The target was the sporulation initiation factor Spo0A C-terminal domain-containing protein from Mediterraneibacter.

Target sequence: MKELDQLMRNVHFSKRYQGYRYLRRCIMLAAEDEERLTMLVKGIYWQVAEEYHQPPCVVERNIRTMRDRAWAKGGKEALEQLTGMSYPWPPSVGELIEIFLEQVKDDESDKSK

Starting antibody Fv, numbered sequentially along each chain: VH: DVQLQESGPSLVKPSQTLSLTCSVTGDSISSGSWSWIRKFPGNRLEYMGFVIDPEEIYYNPSLKSRISITRDTSKNQYYLDLNSVTTEDTATYYCANNALDYWGQGTLVTVSA VL: DIVLTQSPATLSVTPGNSVSLSCRASQSVESVLHWYQQKSHESPRLLIKYATTLLSGIPSRFSGSGSGTDFTLSINSVETEDFGMYFCQQALELPLTFGGGTKLEIK

Folding the sequences together gives this model.
């Protein structure tokens, strides 16, 4: 959890946004059961929505709000450094979940060695 | 255990601002998320928007230039302002939580010269 | 906006008979569709969430089915307290949208 928080904050995602805790929870659910990613990303939003007592579309919107603020504050460059990829547009929420899941899995693999 | 109650004028003149208050008991408005919905004559329901503490606000694009939703955490109230009303804005107005499982009683607002 | 079309607009039924109410979405809402009942002079009451999940305290004669674009609310053996308006509502996209309603009335 602290490692995921550091990754998210390194790309300028701020805990002041409700979307921060929603995205973190989405990533945790995907890490626990990766088949959620291969079925429907919006299916992940359902479970987060139930946990936070929100419509699923509000969960997604709040993550996008945080993403867009971070993008304006240097998050684009930080994310490009993290992944080695170029992003002409901000990644979708589903893409963000996959990106951070990959980074968390890489850290856990290194620890198990 | 959450209760919501609308209050405000029942009659508003065209071109004026419709202003309503929702009083919330049984929960803090700073910890929850809060919506306005209206029901027109003829039973059509329209979702107007929401506010989530601290700063996440959504307005239905159909109302975006006219609508404002604000809150006062010290009074545990949130508010609807709808500018430049016409007779088309005559409706029963409801406050509710974002999950739409707790609703106020509703207040009929008539827009008439 | 996702348009929800409810049919029929009015359904007349003798108590004891069973009915089905239809809601059709203009695009897939997956299963993020909820059903509400609104009786005269009352606020809407959530009956079913996510197409099929009956809320606590709602009589078991109510049930929901469907996914994607076609949804049904069923009431087995309608009782006199069931008369009123029924609305479907989607929560997959903002703005949240409601169907036009079905009025359930005594025949």
């Amino acid at each position: 959890m602290k490692e995921l928080d550091q990754l998210m904050r390194n790309v300028h995602f701020s805990k002041r946004y409700q979307g921060y805790r929603y995205l973190r929870r989405c990533i945790m659910l995907a890490a626990e059961d990766e088949e959620r990613l291969t079925m429907l990303v919006k299916g992940i939003y359902w479970q987060v929505a139930e946990e936070y007592h929100q419509p699923p579309c509000v969960v997604e919107r709040n993550i996008r709000t945080m993403r867009d603020r971070a993008w304006a504050k240097g998050g684009k460059e930080a994310l490009e450094q993290l992944t080695g990829m170029s992003y002409p547009w901000p990644p979708s929420v589903g893409e963000l979940i996959e990106i951070f899941l990959e980074q968390v899995k890489d850290d856990e693999s290194d620890k198990s060695k | 255990d959450v209760q919501l109650q609308e209050s405000g004028p029942s009659l508003v003149k065209p071109s004026q601002t419709l202003s309503l208050t929702c009083s919330v008991t049984g929960d803090s408005i700073s910890s929850g998320s809060w919506s306005w919905i209206r029901k027109f004559p003829g039973n059509r329901l329209e979702y107007m928007g929401f506010v989530i503490d601290p700063e996440e606000i959504y307005y239905n694009p159909s109302l975006k230039s006219r609508i404002s939703i604000t809150r006062d955490t010290s009074k545990n109230q949130y508010y609807l302002d709808l500018n430049s009303v016409t007779t088309e804005d005559t409706a029963t107005y409801y406050c509710a939580n974002n999950a739409l499982d707790y609703w106020g009683q509703g207040t009929l607002v008539t827009v008439s010269a | 906006d996702i348009v929800l079309t409810q049919s029929p607009a009015t359904l007349s039924v003798t108590p004891g008979n069973s009915v089905s109410l239809s809601c059709r979405a203009s695009q897939s809402v997956e299963s993020v569709l909820h059903w509400y009942q609104q009786k005269s002079h009352e606020s809407p009451r959530l009956l079913i969430k996510y197409a099929t999940t009956l809320l606590s305290g709602i009589p078991s004669r109510f049930s929901g089915s469907g996914s994607g674009t076609d949804f049904t609310l069923s009431i087995n053996s309608v009782e006199t307290e069931d008369f009123g308006m029924y609305f479907c509502q989607q929560a997959l996209e903002l703005p949240l949208t409601f169907g036009g309603g079905t009025k359930l009335e005594i025949k």

Nothing here was measured; all structures and outcomes were predicted by computation.

## Round 1: VH 98 and VL 31

The substitutions were VH Asn98 to Phe and VL Ser31 to Glu. The asparagine had hydrogen-bonded to target Gln54, and the serine had rested against target Trp46. The pair brought a large predicted loss and was dropped. No reliable complex could be modelled, although replacing a polar partner with a bulky ring may have contributed.

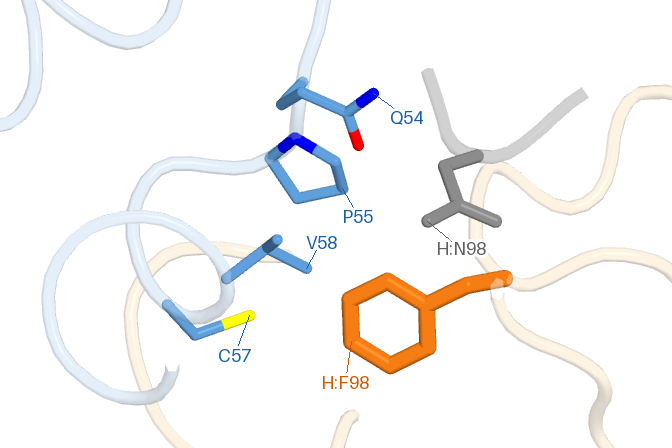
VH Asn98 to Phe near target Gln54, Pro55 and Val58, with the old side chain gray, the new one orange and target residues blue. These views use one predicted model apiece and draw its polar contacts as dashes; the description keeps to bonds found in a majority of the models.

## Round 2: VL 50 and VL 92

VL Tyr50 to His came with VL Leu92 to Glu. The tyrosine had packed against target Trp46, Glu50 and Pro56 and hydrogen-bonded to that glutamate; the leucine had grazed target Lys42 and Cys57. The calculation disfavored the pair. VL Glu92 formed a salt bridge with target Lys42, but the histidine kept only the packing against target Glu50, a sacrifice that probably outweighed the bridge.

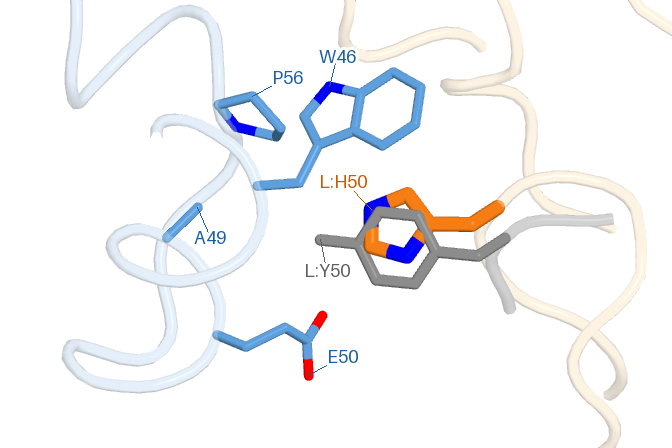
VL Tyr50 to His beside target Trp46, Glu50 and Pro56.

## Round 3: VH 101 and VL 31

This round combined VH Asp101 to Glu, at a hydrogen bond with target His53, and VL Ser31 to Asp, against target Trp46. The change was predicted to be harmless but offered no gain, so the starting design stayed. Both contacts survived, consistent with that result, though VH Glu101 lay near the like charge of target Glu50.

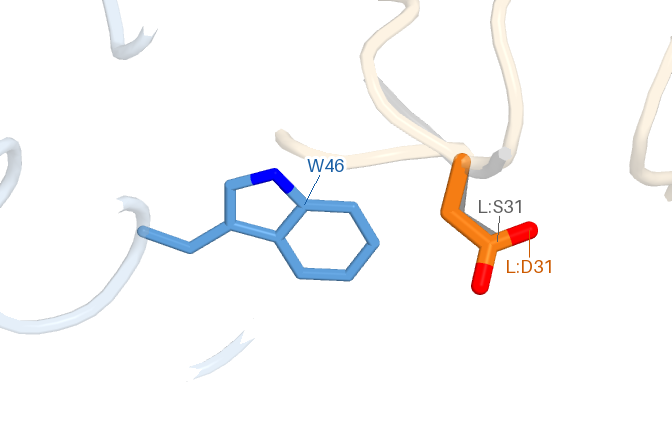
VL Ser31 to Asp beside target Trp46.

## Round 4: VH 32 and VL 31

Next came VH Gly32 to Tyr and VL Ser31 to Phe. The glycine had lacked a steady contact, while the serine had touched target Trp46. A predicted gain made this the best design so far.

VH Tyr32 lay against target His53, VL Phe31 against target Lys42 and Trp46, and VL Leu92 now met target Val41. The added aromatic packing apparently outweighed losing the VH Asp101 hydrogen bond to target His53 and the VL Val32 contact with target Trp46.

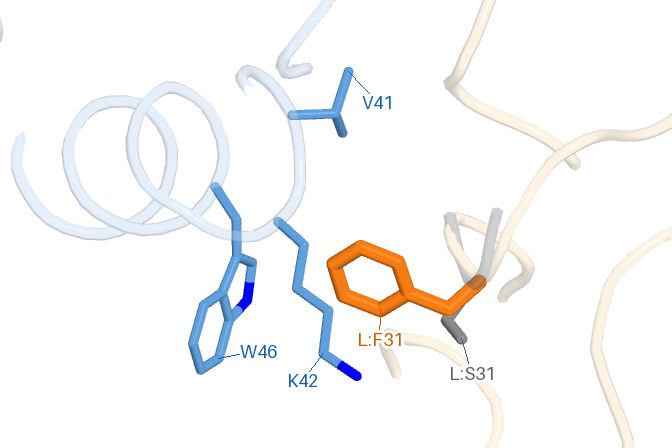
VL Ser31 to Phe with target Val41, Lys42 and Trp46.

## Round 5: VH 32 and VH 98

VH Tyr32 to Val and VH Asn98 to Glu replaced the ring on target His53 and a hydrogen-bond partner of target Gln54. They were predicted to be very harmful. No dependable binding arrangement emerged, leaving no contacts to explain why.

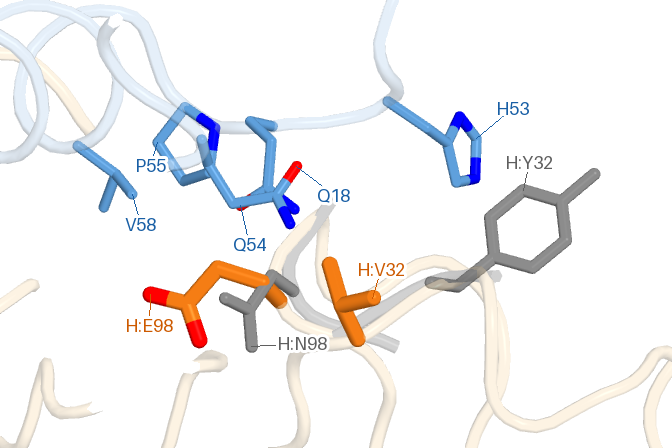
VH Asn98 to Glu and VH Tyr32 to Val near target His53, Gln54 and Pro55.

## Round 6: VH 32 and VL 50

The substitutions were VH Tyr32 to Gln and VL Tyr50 to Phe. The first tyrosine had covered target His53, and the second had hydrogen-bonded to target Glu50. The result was a predicted loss. Glutamine only brushed the histidine, while phenylalanine preserved the ring packing but lacked the hydroxyl for the hydrogen bond. Either change could have been responsible.

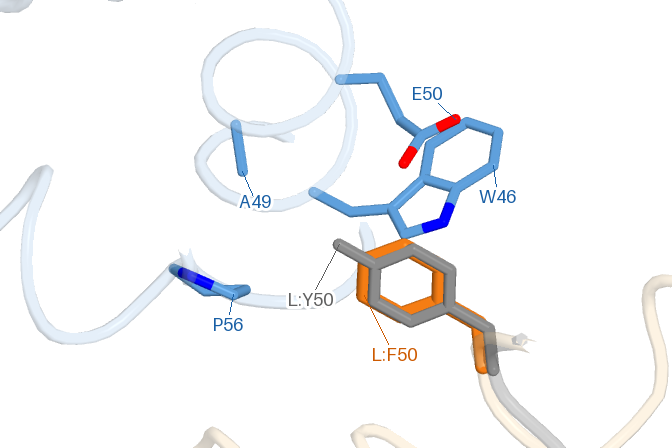
VL Tyr50 to Phe with target Trp46, Glu50 and Pro56.

## Round 7: VH 50 and VH 57

VH Phe50 to Lys accompanied VH Ile57 to Val. The phenylalanine had sat against target Val58, and the isoleucine backbone had hydrogen-bonded to target Arg61. The calculation strongly disfavored this variant and could not place it reliably on the target. Putting a charge against a nonpolar valine was one plausible cause.

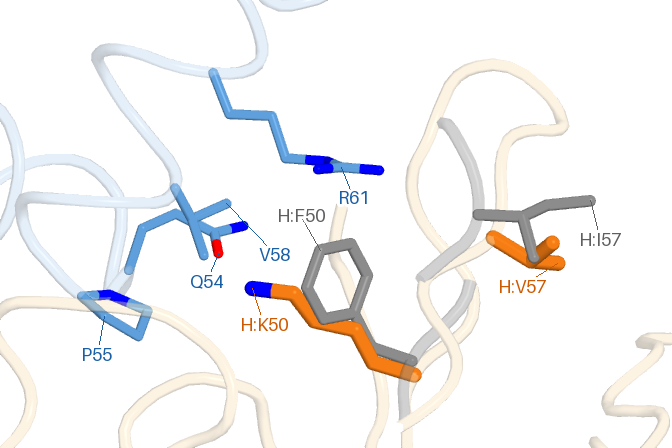
VH Phe50 to Lys and VH Ile57 to Val, overlaid on the earlier design's pose near target Val58 and Arg61.

## Round 8: VH 33 and VL 96

This round paired VH Ser33 to Gly with VL Leu96 to Met. The serine had hydrogen-bonded to target Gln54, and the leucine had touched target Pro55. The pair was predicted to be helpful and was carried forward.

Glycine scarcely reached target Gln54, but methionine spanned target Pro55 and Cys57. VH Asn97 and Asp101 gained hydrogen bonds to target His53, and VH Asn98 met target Pro55. Packing was lost between VH Glu56 and target Arg61, and between VL Lys49 and target Glu50. A smaller residue and a more flexible one may together have let the loops settle better.

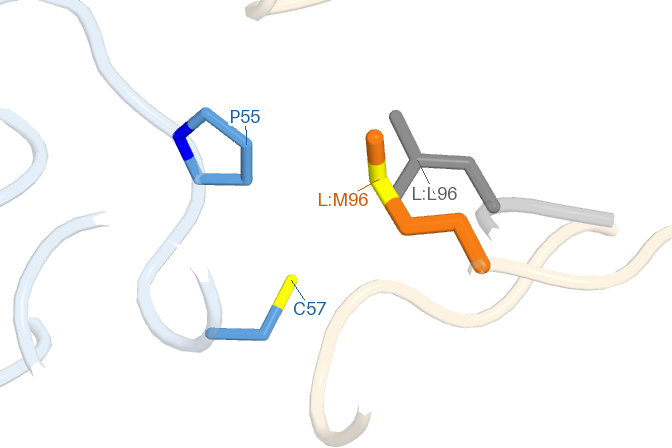
VL Leu96 to Met beside target Pro55 and Cys57.

## Round 9: VH 101 and VL 92

VH Asp101 to Trp and VL Leu92 to Met altered a hydrogen-bond partner of target His53 and a contact with target Val41. A predicted loss followed. Methionine kept the valine contact, but tryptophan found no steady partner. Hydrogen bonds from VH Asn97 to target His53 and VL Tyr50 to target Glu50 also vanished, suggesting a disturbed polar network.

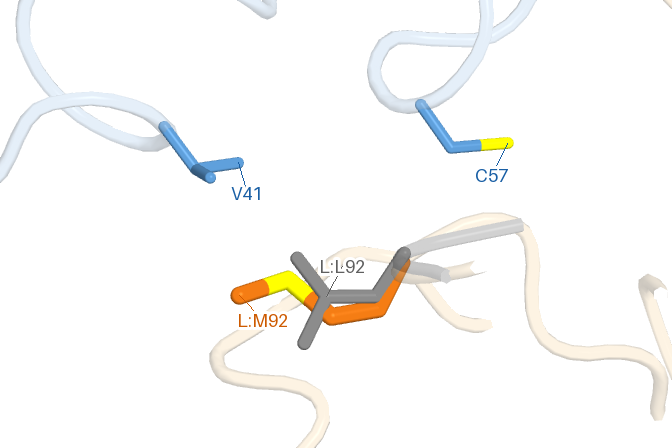
VL Leu92 to Met near target Val41 and Cys57.

## Round 10: VH 33 and VL 91

VH Gly33 to Thr came with VL Ala91 to Arg. The glycine had grazed target Gln54, and the alanine had shared a backbone-to-backbone hydrogen bond with target Cys57. The predicted loss was large. Threonine hydrogen-bonded to target Gln54 and arginine lay against target Pro55, but the backbone bond disappeared, as did hydrogen bonds to target His53. The long arginine may have prevented a close approach.

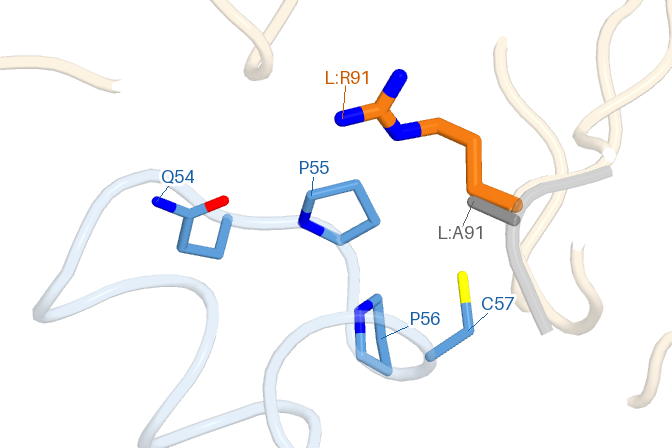
VL Ala91 to Arg with target Gln54, Pro55, Pro56 and Cys57.

## Round 11: VL 92 and VL 96

The substitutions were VL Leu92 to Met, against target Val41, and VL Met96 to Tyr, against target Pro55 and Cys57. They were predicted to be very harmful. Both positions kept their partners, yet VL Ala91 lost its backbone bond, VL Leu94 left target Arg61 and VH Ile52 left target Gln18. The rigid tyrosine may have shifted the binder.

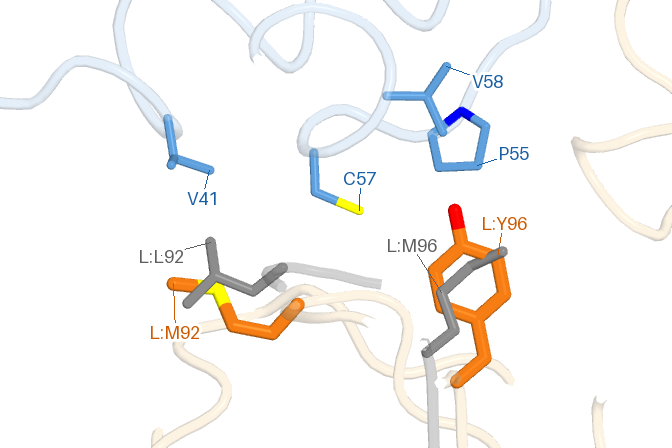
VL Met96 to Tyr and VL Leu92 to Met near target Val41, Pro55 and Cys57.

## Round 12: VH 98 and VL 31

VH Asn98 to Leu accompanied VL Phe31 to Tyr. The asparagine had engaged target Gln54 and Pro55, and the phenylalanine target Val41, Lys42 and Trp46. The pair was strongly disfavored by the calculation. Leucine touched target Pro55 and Val58 but could not replace the asparagine's hydrogen bond, while tyrosine merely skimmed target Trp46. Both deficits could have mattered.

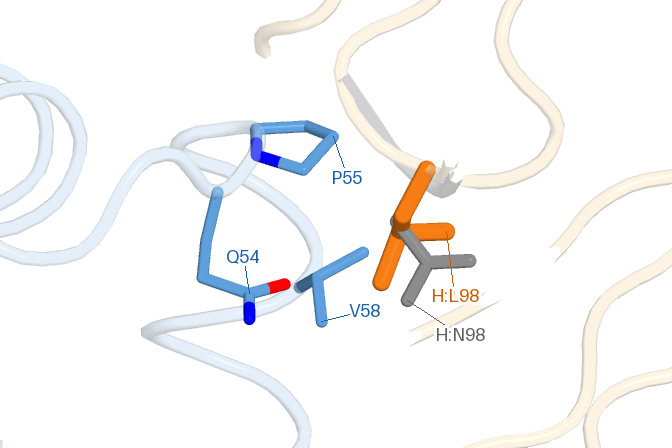
VH Asn98 to Leu with target Gln54, Pro55 and Val58.

## Round 13: VH 33 and VH 53

VH Gly33 to Val and VH Asp53 to Val changed residues that had lightly touched target Gln54 and Gln18, respectively. This was predicted to be harmful. VH Val33 packed against target Gln54, and VH Val53 had no lasting contact. These contacts did not explain the loss.

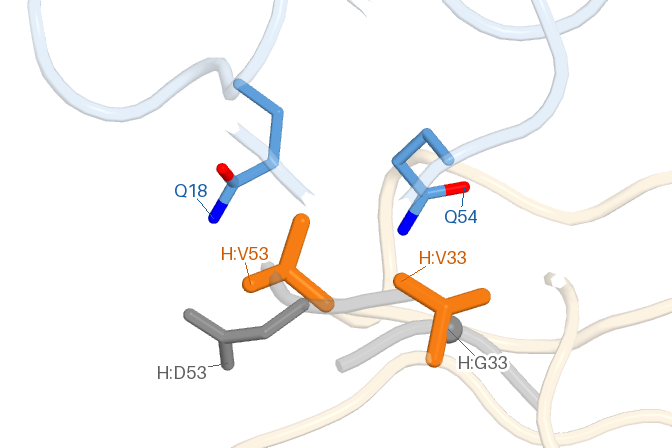
VH Gly33 to Val and VH Asp53 to Val near target Gln18 and Gln54.

## Round 14: VH 57 and VL 31

Next came VH Ile57 to Leu, at the backbone bond to target Arg61, and VL Phe31 to Leu, against target Val41, Lys42 and Trp46. The calculation disfavored them. The backbone bond persisted, but VL Leu31 made no steady contact, suggesting that leucine lacked the ring's reach.

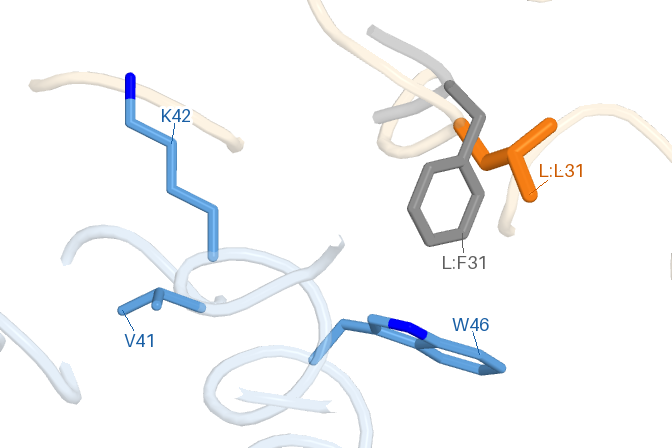
VL Phe31 to Leu near target Val41, Lys42 and Trp46.

## Round 15: VL 31 and VL 96

VL Phe31 to Ser and VL Met96 to Leu restored starting residues. The ring had covered the target Trp46 patch, and the methionine target Pro55 and Cys57. The outcome was a predicted loss. Serine retained only target Trp46 and leucine only target Pro55, and the salt bridge from VH Glu55 to target Arg16 disappeared. Reduced packing was a likely cause.

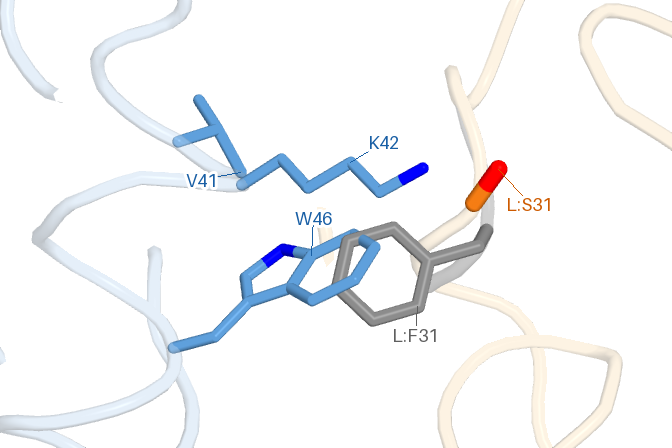
VL Phe31 to Ser near target Val41, Lys42 and Trp46.

## Round 16: VH 52 and VH 53

VH Ile52 to Met came with VH Asp53 to Gly. The isoleucine had packed against target Gln18, which the aspartate had only brushed. The calculation favored the pair, and both were kept. Methionine held that contact and glycine made no steady one; VH Glu55 gained a hydrogen bond to target Tyr17, while VH Asn97 lost its bond to target His53. Added flexibility may have helped the loop adjust.

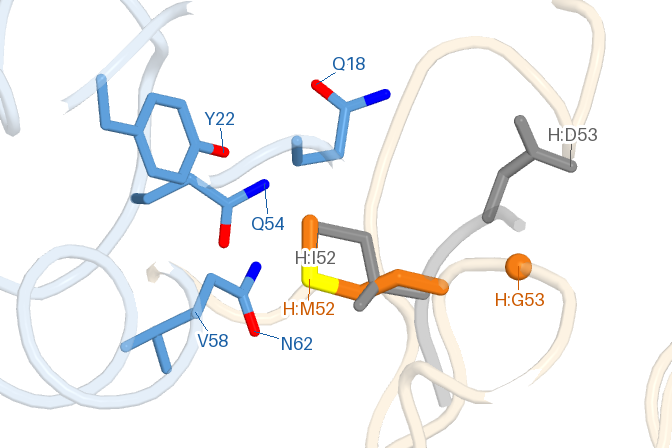
VH Ile52 to Met and VH Asp53 to Gly near target Gln18, Tyr22 and Val58.

## What the predictions favored

The best design overall came from round 16 and was predicted to be far better than the start. It carried the new residues Tyr32, Gly33, Met52 and Gly53 in VH, and Phe31 and Met96 in VL.

Final sequence: VH: DVQLQESGPSLVKPSQTLSLTCSVTGDSISSYGWSWIRKFPGNRLEYMGFVMGPEEIYYNPSLKSRISITRDTSKNQYYLDLNSVTTEDTATYYCANNALDYWGQGTLVTVSA VL: DIVLTQSPATLSVTPGNSVSLSCRASQSVEFVLHWYQQKSHESPRLLIKYATTLLSGIPSRFSGSGSGTDFTLSINSVETEDFGMYFCQQALELPMTFGGGTKLEIK

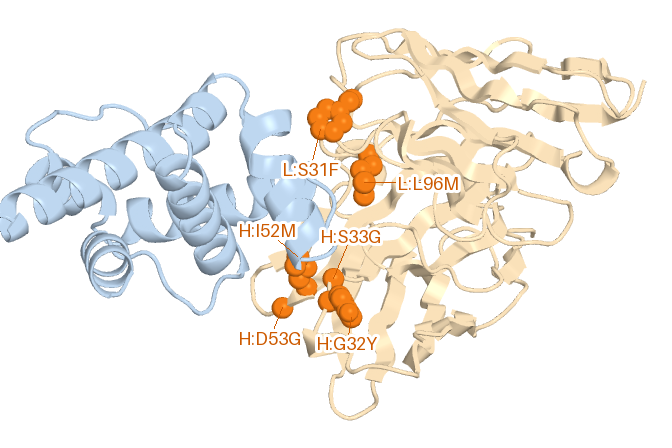
The whole final complex, with the target pale blue, the binder pale orange and side chains differing from the start as orange spheres.

Because substitutions came in pairs, preferences at single positions remained inferences. The predictions favored aromatic packing: VL Phe31 on target Lys42 and Trp46, VH Tyr32 on target His53, VH Phe50 on target Val58, and VL Tyr50 with its hydroxyl bonded to target Glu50. They also favored flexible methionines at VL 96, over target Pro55 and Cys57, and at VH 52, against target Gln18, along with glycines at VH 33 and 53. Short side chains suited the hydrogen-bonding positions: VH Asn98 to target Gln54, VH Asp101 to target His53, and the VL Ala91 backbone to target Cys57.

The predictions argued against replacing VH Asn98, charging VH 50, swapping the rings at VL 31 or VL 50, and adding much bulk at VL 91, VL 96 or VH 101.